# Side-chain preferences at a nanobody interface with a DUF4286 family protein

## The starting design and its pose

The starting design was a 125-residue nanobody (VHH), modelled with its CDR2 and CDR3 loops against a DUF4286 family protein from an unclassified Novosphingobium. All structures and binding outcomes described here were computed, and none was measured.

Target sequence: MGKFLMVVTSSAREGRDADFNAWYDGTHLNEICALPGVTAGRRFDAIPVTPHPQPAPYLAIYEIEAEDPASVLAEMMRRSEAGEMSMSDAVDAENAKIWMYRQH

Starting nanobody sequence: QVQLVESGGGLVQAGGSLRLSCAASGFTDGIATMAWFRRAPGKEREFVAAIFWSGGITTYADSVKGRFTISRDHAKNTVSLQMNSLRPEDTAVYYCAARGSPWGPRSVPKNYKYWGQGTRVTVSA

Structure prediction before any mutation:
Amino acid sequence: MGKFLMVVTSSAREGRDADFNAWYDGTHLNEICALPGVTAGRRFDAIPVTPHPQPAPYLAIYEIEAEDPASVLAEMMRRSEAGEMSMSDAVDAENAKIWMYRQH
Amino acid sequence: QVQLVESGGGLVQAGGSLRLSCAASGFTDGIATMAWFRRAPGKEREFVAAIFWSGGITTYADSVKGRFTISRDHAKNTVSLQMNSLRPEDTAVYYCAARGSPWGPRSVPKNYKYWGQGTRVTVSA
């Protein structure tokens, strides 16, 4: 068992932030947190106080406990293929990024 | 901003093997997923295989599982499809596709922004 963070940056399509946030907060966050191994999830907004601009306005951080963190992403993809994960048309999906980090 | 070029198509007898390659160029830092789709004569495009750009987590259509292998060559910005035990039903134009999105099913063509021109594979009986 190891501890990891899954880090997601994302943006809404132009003019769609309200719909994007409603979907994320009301549905998507819970769906990701229901993946086996995900123990917590929280959302954050970018603030322009650091030297490098953030890649996107919204950040989600998920805590993961798993033997293999790739299995969490694999299950997420499986659920997507099976129609078990929601998607909003308010998402600017091409601008989204996911990273995985192991606790040092 | 991403260009995809397929290669490796051709004629092969049933039971044979063929290896397709897809070279990506341009702004490849934004790619999250690469996939292969195929279109047989008179049919709709169908999903074949997908892989994360980082090289992990593959998925395959049931019809090719165990026979085809998708892989990533990090040094060359290429994705390959090794096709073994080929059948006449595998005859199609094979397309490489890429998307920047980390979300949504990888088996759905509309989820991909970038497409190659295709390479023809013909499997004779």
């Amino acid at each position: 068992m190891g501890k990891f963070l899954m880090v997601v940056t994302s943006s809404a399509r132009e003019g769609r932030d309200a719909d994007f946030n409603a979907w994320y907060d009301g549905t998507h966050l819970n769906e990701i947190c229901a993946l086996p191994g995900v123990t917590a999830g929280r959302r954050f907004d970018a603030i322009p106080v650091t030297p490098h601009p953030q890649p996107a306005p919204y950040l989600a951080i998920y805590e993961i406990e798993a033997e293999d963190p790739a299995s969490v992403l694999a299950e997420m993809m499986r659920r997507s293929e099976a129609g078990e994960m929601s998607m909003s048309d308010a998402v600017d999906a091409e601008n989204a990024k996911i990273w995985m980090y192991r606790q040092h | 901003q991403v260009q995809l070029v397929e290669s490796g198509g051709g004629l092969v007898q049933a039971g044979g093997s063929l290896r397709l390659s897809c070279a990506a160029s341009g702004f490849t830092d934004g790619i999250a997923t690469m996939a292969w789709f195929r279109r047989a004569p008179g049919k709709e495009r169908e999903f074949v295989a997908a892989i994360f750009w980082s090289g992990g987590i593959t998925t395959y259509a049931d019809s090719v599982k165990g026979r085809f292998t998708i892989s990533r060559d990090h040094a060359k910005n290429t994705v390959s499809l090794q096709m073994n035990s080929l059948r006449p039903e595998d005859t199609a134009v094979y397309y490489c596709a890429a998307r920047g999105s980390p979300w949504g099913p990888r088996s759905v063509p509309k989820n991909y922004k970038y497409w190659g021109q295709g390479t023809r594979v013909t499997v004779s009986a």

Residues are numbered sequentially along each chain, not by an antibody scheme. In CDR2, binder F52 and I57 rested on the target helix that carries A70, L73, A74 and M77. Binder P105, R106 and S107 in CDR3 continued along it toward target S80 and E81, forming hydrogen bonds with the glutamate. Binder P102 lay against target A96 and I98, while binder W103 reached a largely hydrophobic patch formed by target V8, S10, M87, V91 and A96. Nearby, target E94 was engaged by the backbone of binder G100 and S101 and by binder K113.

Each trial compared a variant with its parent, the best design at that point.

## CDR3 and the target glutamates

Trial 1 combined P105R with K113R, and predicted binding was greatly reduced. In the parent, binder P105 lay against target S80 and E81, and binder K113 against target E94. The variant could not be placed reliably on the target, leaving no new contacts to interpret. Exchanging proline for arginine frees the backbone and adds a long charged group, but this trial alone could not separate the two substitutions.

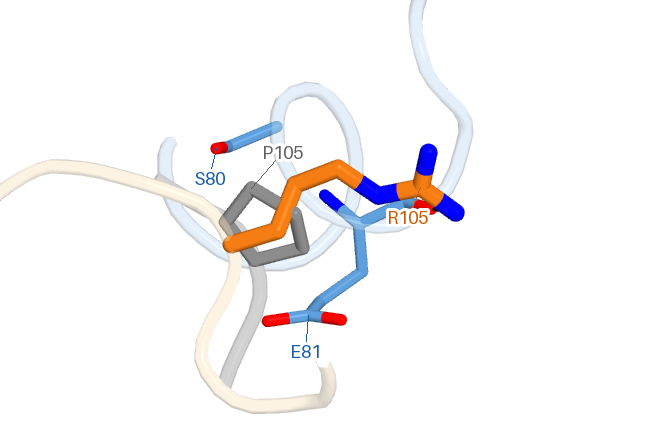
P105R beside target S80 and E81, with the old side chain in gray, the new one in orange and target residues in blue. Here and below, any dashes link polar atoms that lie close in one sampled model; some don't hold up in repeat predictions, and the text doesn't count them.

In trial 2, S101L and W103Y together scored far below the parent. Binder S101 had touched target A93 and made a backbone hydrogen bond to target E94, while binder W103 had occupied the hydrophobic patch. Again, no dependable pose emerged. Leucine may have crowded the serine's site, or the tyrosine hydroxyl may have been poorly accommodated among nonpolar groups, but neither change was tested alone.

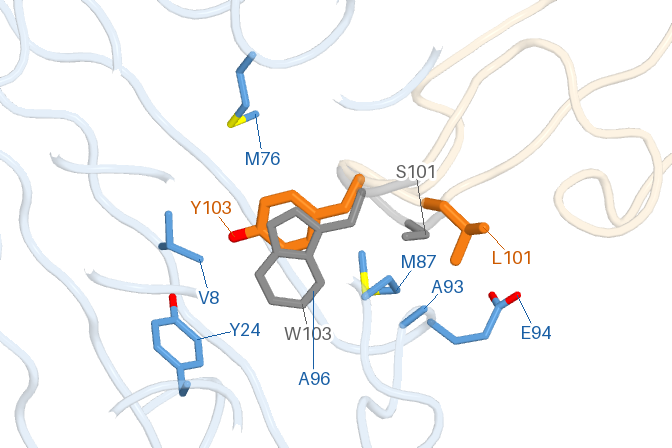
W103Y and S101L, shown with target V8, Y24, M76, M87, A93, E94 and A96.

Trial 3 tested K113R alone, and the substitution was predicted to be about neutral. Arginine lay against target E94 as lysine had, preserving a long, positively charged side chain beside the acid. This pointed to P105R as the likely source of the loss in trial 1. The parent was retained.

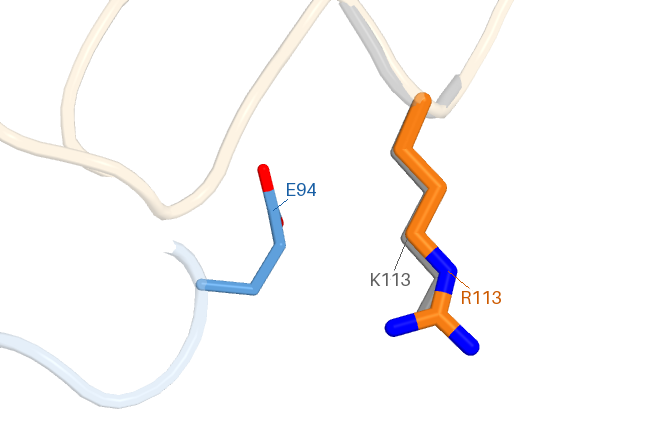
K113R next to target E94.

Removing that side chain with K113G, in trial 4, was predicted to weaken binding. Glycine made no persistent contact with the target, so the packing against target E94 disappeared. Together with the arginine result, this suggested that binder position 113 contributed through reach, positive charge or both.

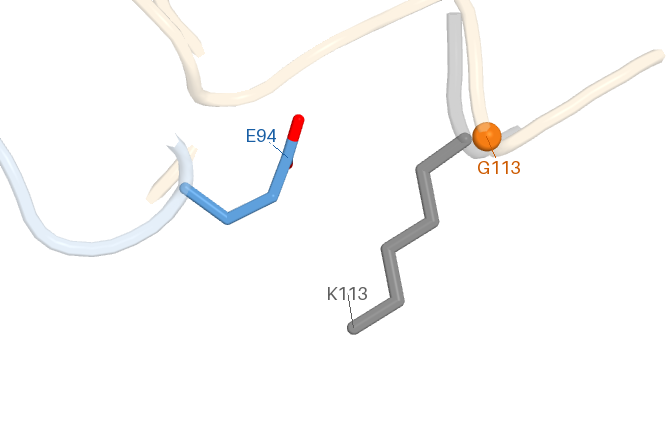
K113G next to target E94.

Trial 5 introduced R99K, which gave a poorer predicted binder. Binder R99 had only grazed target E94, and lysine kept no stable target contact. So marginal a contact explained little of the result. Arginine may have helped to organize CDR3 in a way that charge alone could not reproduce.

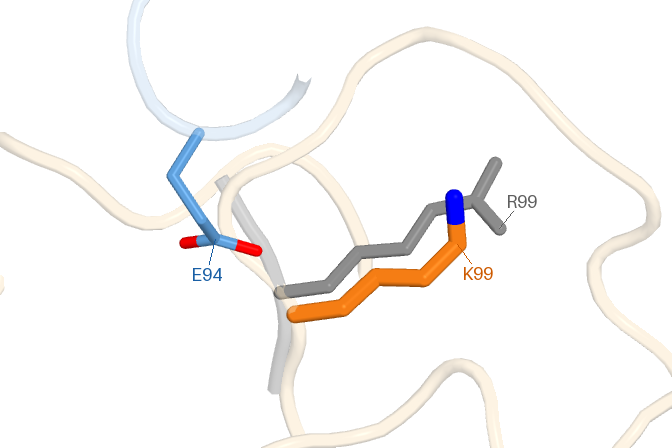
R99K, shown with target E94.

The charge reversal R106E in trial 6 was predicted to be deleterious. Glutamate kept the backbone hydrogen bond to target E81 but lost the arginine's packing against target M77. Elsewhere, binder I57 left target A70, and binder G100 and S101 lost their backbone hydrogen bonds to target E94, although S101 gained a bond to the backbone of target A93. Placing one acid near another plausibly added repulsion to the cost of the lost packing.

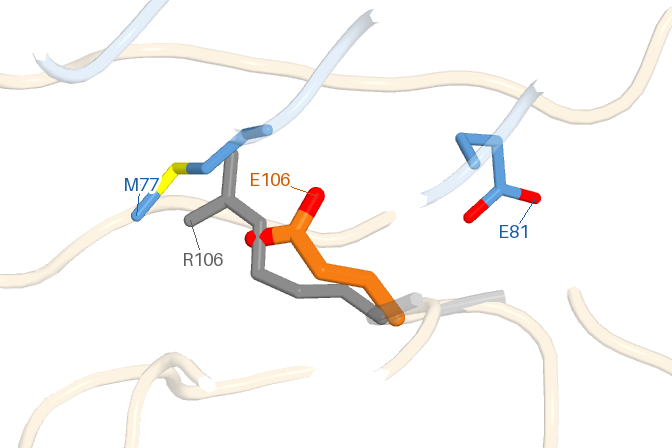
R106E beside target M77 and E81.

## CDR2 on the helix and CDR3 in the hydrophobic patch

Trial 7 paired I57L with W103F, and predicted binding was improved. Binder L57 touched only target A74, whereas isoleucine had also reached A70 and L73. Binder F103 kept target V8, M87 and A96, gave up S10 and V91, and gained I98. A smaller ring without a polar group may have suited this patch better, although the gain could not be assigned to either substitution. Both were carried forward in the new parent.

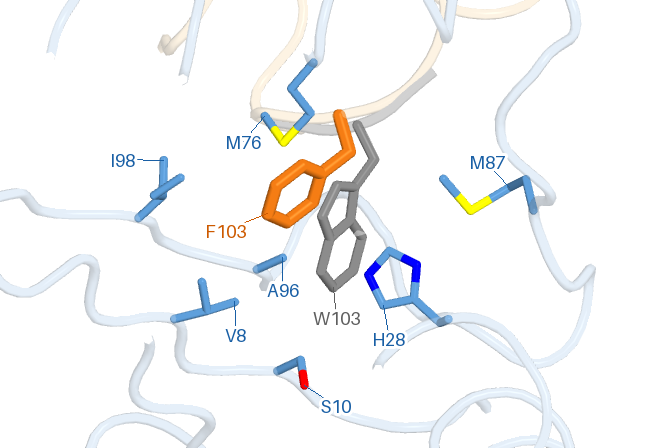
W103F among target V8, S10, H28, M76, M87, A96 and I98.

With L57Y, trial 8 produced a much poorer predicted binder. Tyrosine still met target A74, but binder S101, in the other contacting loop, lost its backbone hydrogen bond to target E94. One interpretation is that a bulky ring against the helix shifted the nanobody enough to disturb CDR3.

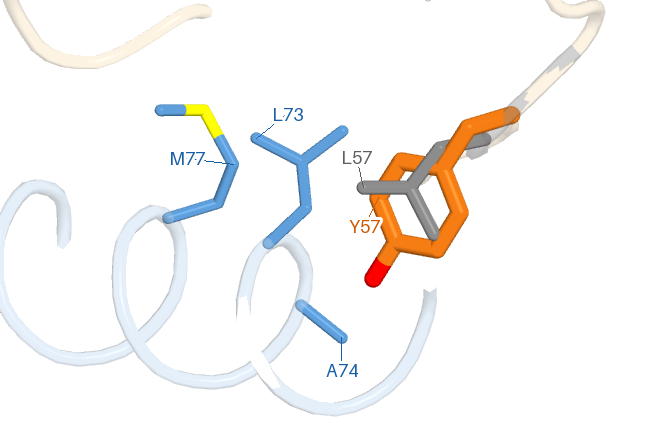
L57Y beside target L73, A74 and M77.

F52M, in trial 9, was predicted to weaken binding severely. In this parent binder F52 rested on target M77, whereas methionine contacted target L73 instead. The backbone hydrogen bond from binder S101 to target E94 was lost, and a new salt bridge between binder R106 and target E81 did not compensate. The rigid aromatic face probably supported target M77 in a way that a flexible chain could not.

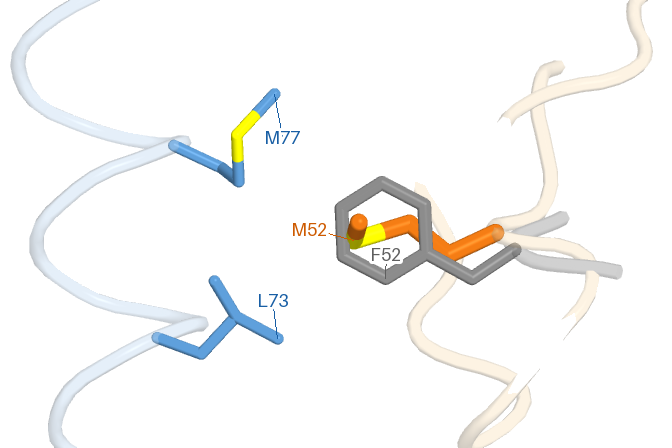
F52M with target L73 and M77.

Trial 10 made the substitution F103L and left predicted binding essentially unchanged. Leucine retained target M87 and A96 but no longer reached V8 or I98. Hydrophobic contact with the former pair therefore seemed sufficient, and an aromatic ring was apparently not required. Phenylalanine remained in the parent.

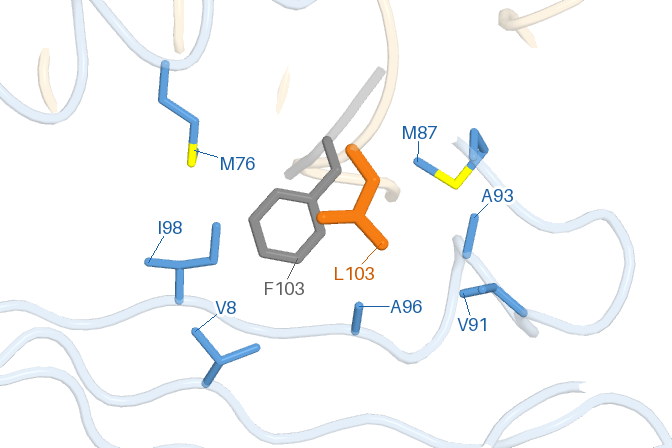
F103L among target V8, M76, M87, V91, A93, A96 and I98.

The G100Y variant of trial 11 scored about level with the parent. Tyrosine preserved the backbone hydrogen bond to target E94 and also packed against that residue. Binder S101 gained packing against E94 as well, and binder F103 exchanged target V8 for V91. The position evidently had room for a large side chain, but the added contact brought no predicted advantage, and glycine was kept.

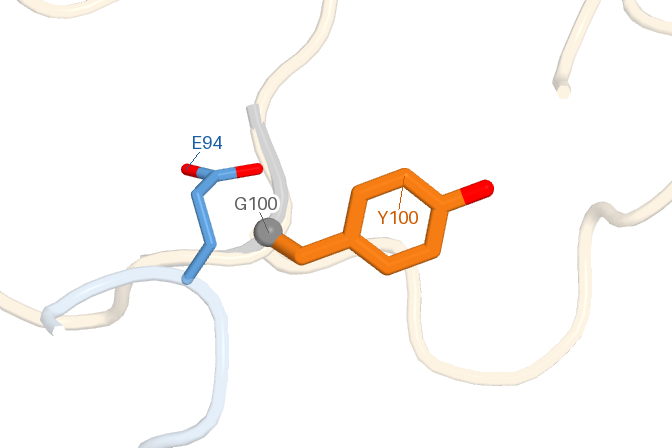
G100Y next to target E94.

In trial 12, L57W was predicted to be strongly deleterious. Leucine had sat against target A74, whereas the tryptophan variant had no well-defined position on the target. Read alongside L57Y, this suggested that the space between binder position 57 and the helix accommodated a medium-sized aliphatic group but not a large aromatic one.

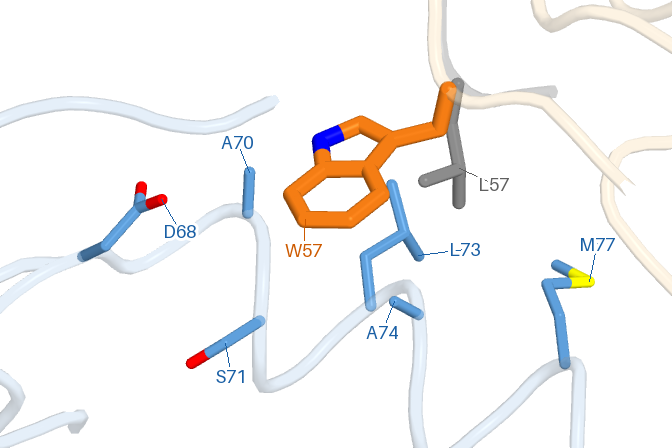
L57W, shown with target D68, A70, S71, L73, A74 and M77.

## CDR3 between the helix and the strand

Trial 13 introduced R106Y, and predicted binding fell sharply. Tyrosine kept the contact with target M77 and the backbone hydrogen bond to target E81, and added packing against E81. However, binder P105 lost target S80, and binder S101 lost its backbone hydrogen bond to target E94. Because local packing survived, the result suggested that the arginine's positive charge or flexibility mattered beside the glutamate.

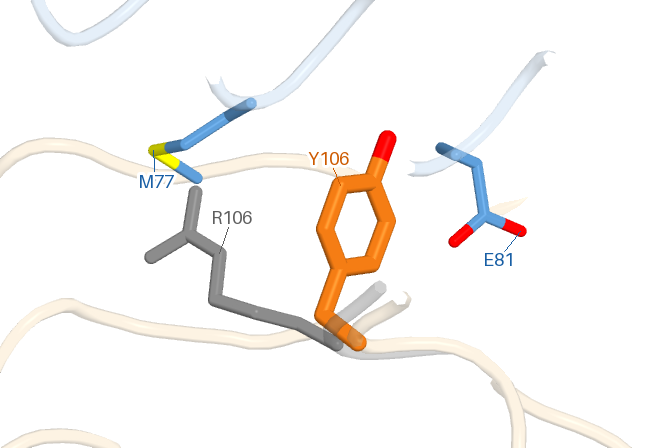
R106Y beside target M77 and E81.

P102R, tested in trial 14, scored far below the parent. Binder P102 had lain across target A96, K97 and I98, where a loop runs into a strand, and no reliable pose was obtained with arginine. A positive charge was probably ill suited to a surface made of nonpolar side chains and a lysine.

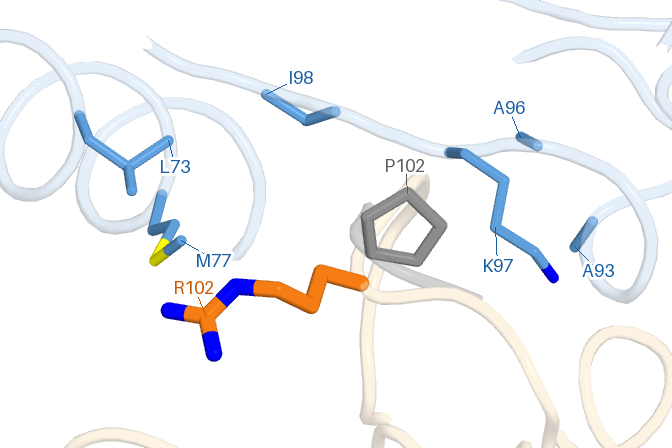
P102R, shown with target L73, M77, A93, A96, K97 and I98.

In trial 15, S107N was predicted to strengthen binding. Serine had hydrogen-bonded to target E81 through both its backbone and its side chain, whereas asparagine bonded to the backbone of E81 and packed against the residue. Binder T59 now also touched and hydrogen-bonded to target E81, and binder L57 reached target M77. Binder F103 lost target V8, and binder P105 lost target S80. The longer amide may have helped by engaging the target backbone and leaving the carboxylate available to other partners. S107N was carried forward.

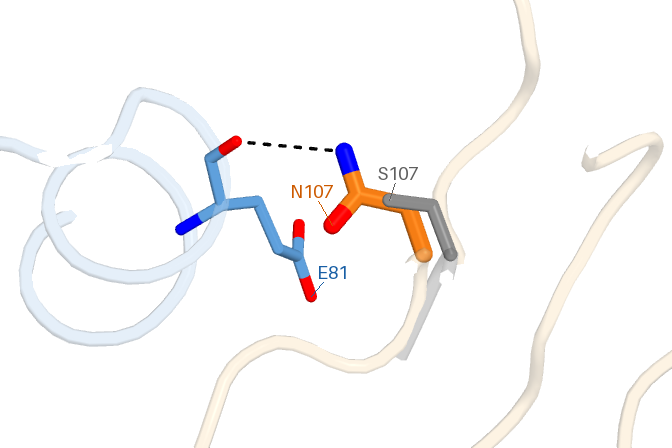
S107N next to target E81.

Trial 16 repeated R106Y on this new parent, and predicted binding was greatly reduced. Here binder R106 had formed a salt bridge with target E81, in addition to its backbone hydrogen bond and its packing against target M77 and E81. The tyrosine variant could not be positioned with confidence. An uncharged ring cannot replace an ion pair, which was consistent with a preference for arginine in both backgrounds.

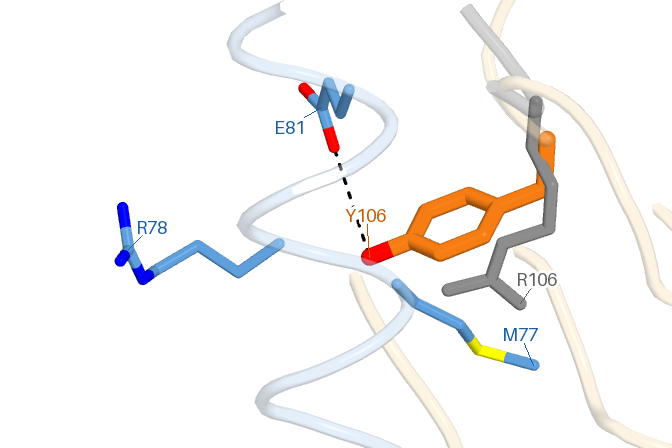
R106Y with target M77, R78 and E81.

R99V and P105H were combined in trial 17, giving a far poorer predicted binder. In the parent, binder R99 made only glancing contact with target M77 and E94, and binder P105 rested on target E81. The variant yielded no trustworthy pose. Earlier results had implicated both positions, so either substitution might have disturbed the shape of CDR3, and their effects could not be separated.

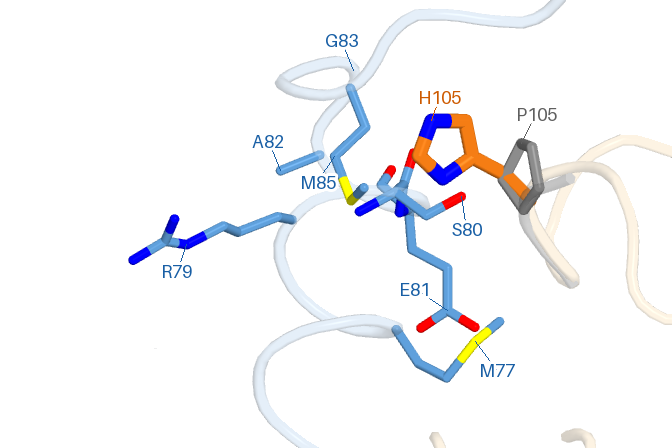
P105H, with the variant laid onto the parent's pose, near target M77, R79, S80, E81, A82, G83 and M85.

Trial 18 introduced P102F, which was predicted to be beneficial. Phenylalanine contacted target A96, K97 and I98, just as proline had. Binder S101 gained a hydrogen bond to the backbone of target A96 while losing its packing against target A93, and binder F103 lost a contact with target S10. The larger nonpolar ring may have covered the same surface more fully, or allowed the loop to settle differently. Since proline proved dispensable, the loss with P102R more likely reflected the arginine itself. P102F was carried forward.

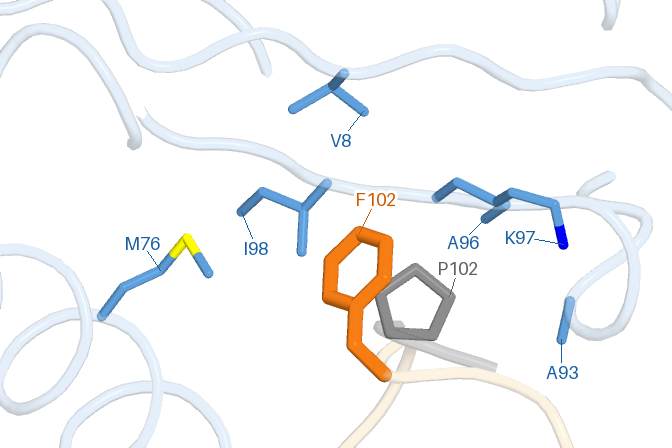
P102F among target V8, M76, A93, A96, K97 and I98.

## The assembled interface

The best design of the series was the variant from trial 18, which carried I57L, P102F, W103F and S107N. It was a far better predicted binder than the starting design, and its interface was modelled with confidence.

Final nanobody sequence: QVQLVESGGGLVQAGGSLRLSCAASGFTDGIATMAWFRRAPGKEREFVAAIFWSGGLTTYADSVKGRFTISRDHAKNTVSLQMNSLRPEDTAVYYCAARGSFFGPRNVPKNYKYWGQGTRVTVSA

In this complex, binder F52 and L57 together covered target L73, A74 and M77. Binder F102 lay on target A96, K97 and I98, and binder F103 sat among target W23, M87, V91, A93 and A96. Binder S101 hydrogen-bonded to the backbone of target A93 and A96. Target E81 was surrounded by binder T59, P105, R106 and N107, while target E94 formed a salt bridge with binder K113.

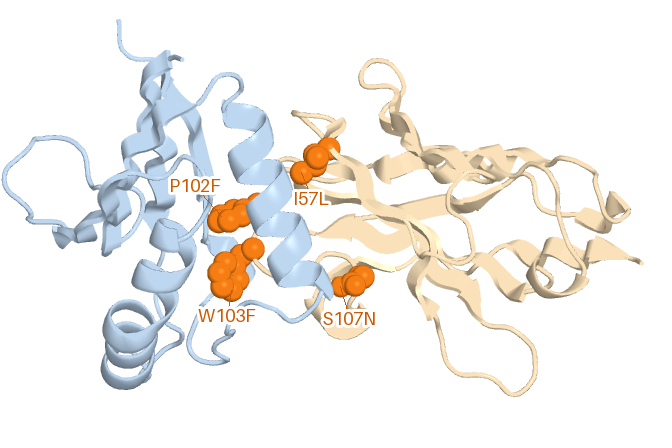
The whole final complex, with the target in pale blue, the binder in pale orange and the side chains that differ from the start as orange spheres.

## What the target asks of a binder

The predictions favored nonpolar side chains matched in shape to each hydrophobic surface. Against the target helix, this meant phenylalanine at binder position 52 and a medium-sized aliphatic residue such as leucine at 57. At the start of the target strand, phenylalanine was preferred at binder position 102. Phenylalanine and leucine served about equally at binder position 103, against target M87 and A96.

Around the target glutamates, the predictions favored positive charge and hydrogen bonding: arginine at binder position 106 and asparagine at 107 for target E81, and lysine or arginine at binder position 113 for target E94. They also favored retaining binder R99 and P105, although the evidence for the proline came only from paired substitutions. Binder position 100 accepted tyrosine without benefit.

The binder changes to avoid, on these predictions, were large aromatics at 57, methionine at 52, lysine at 99, arginine at 102, glutamate or tyrosine at 106, and removal of the side chain at 113.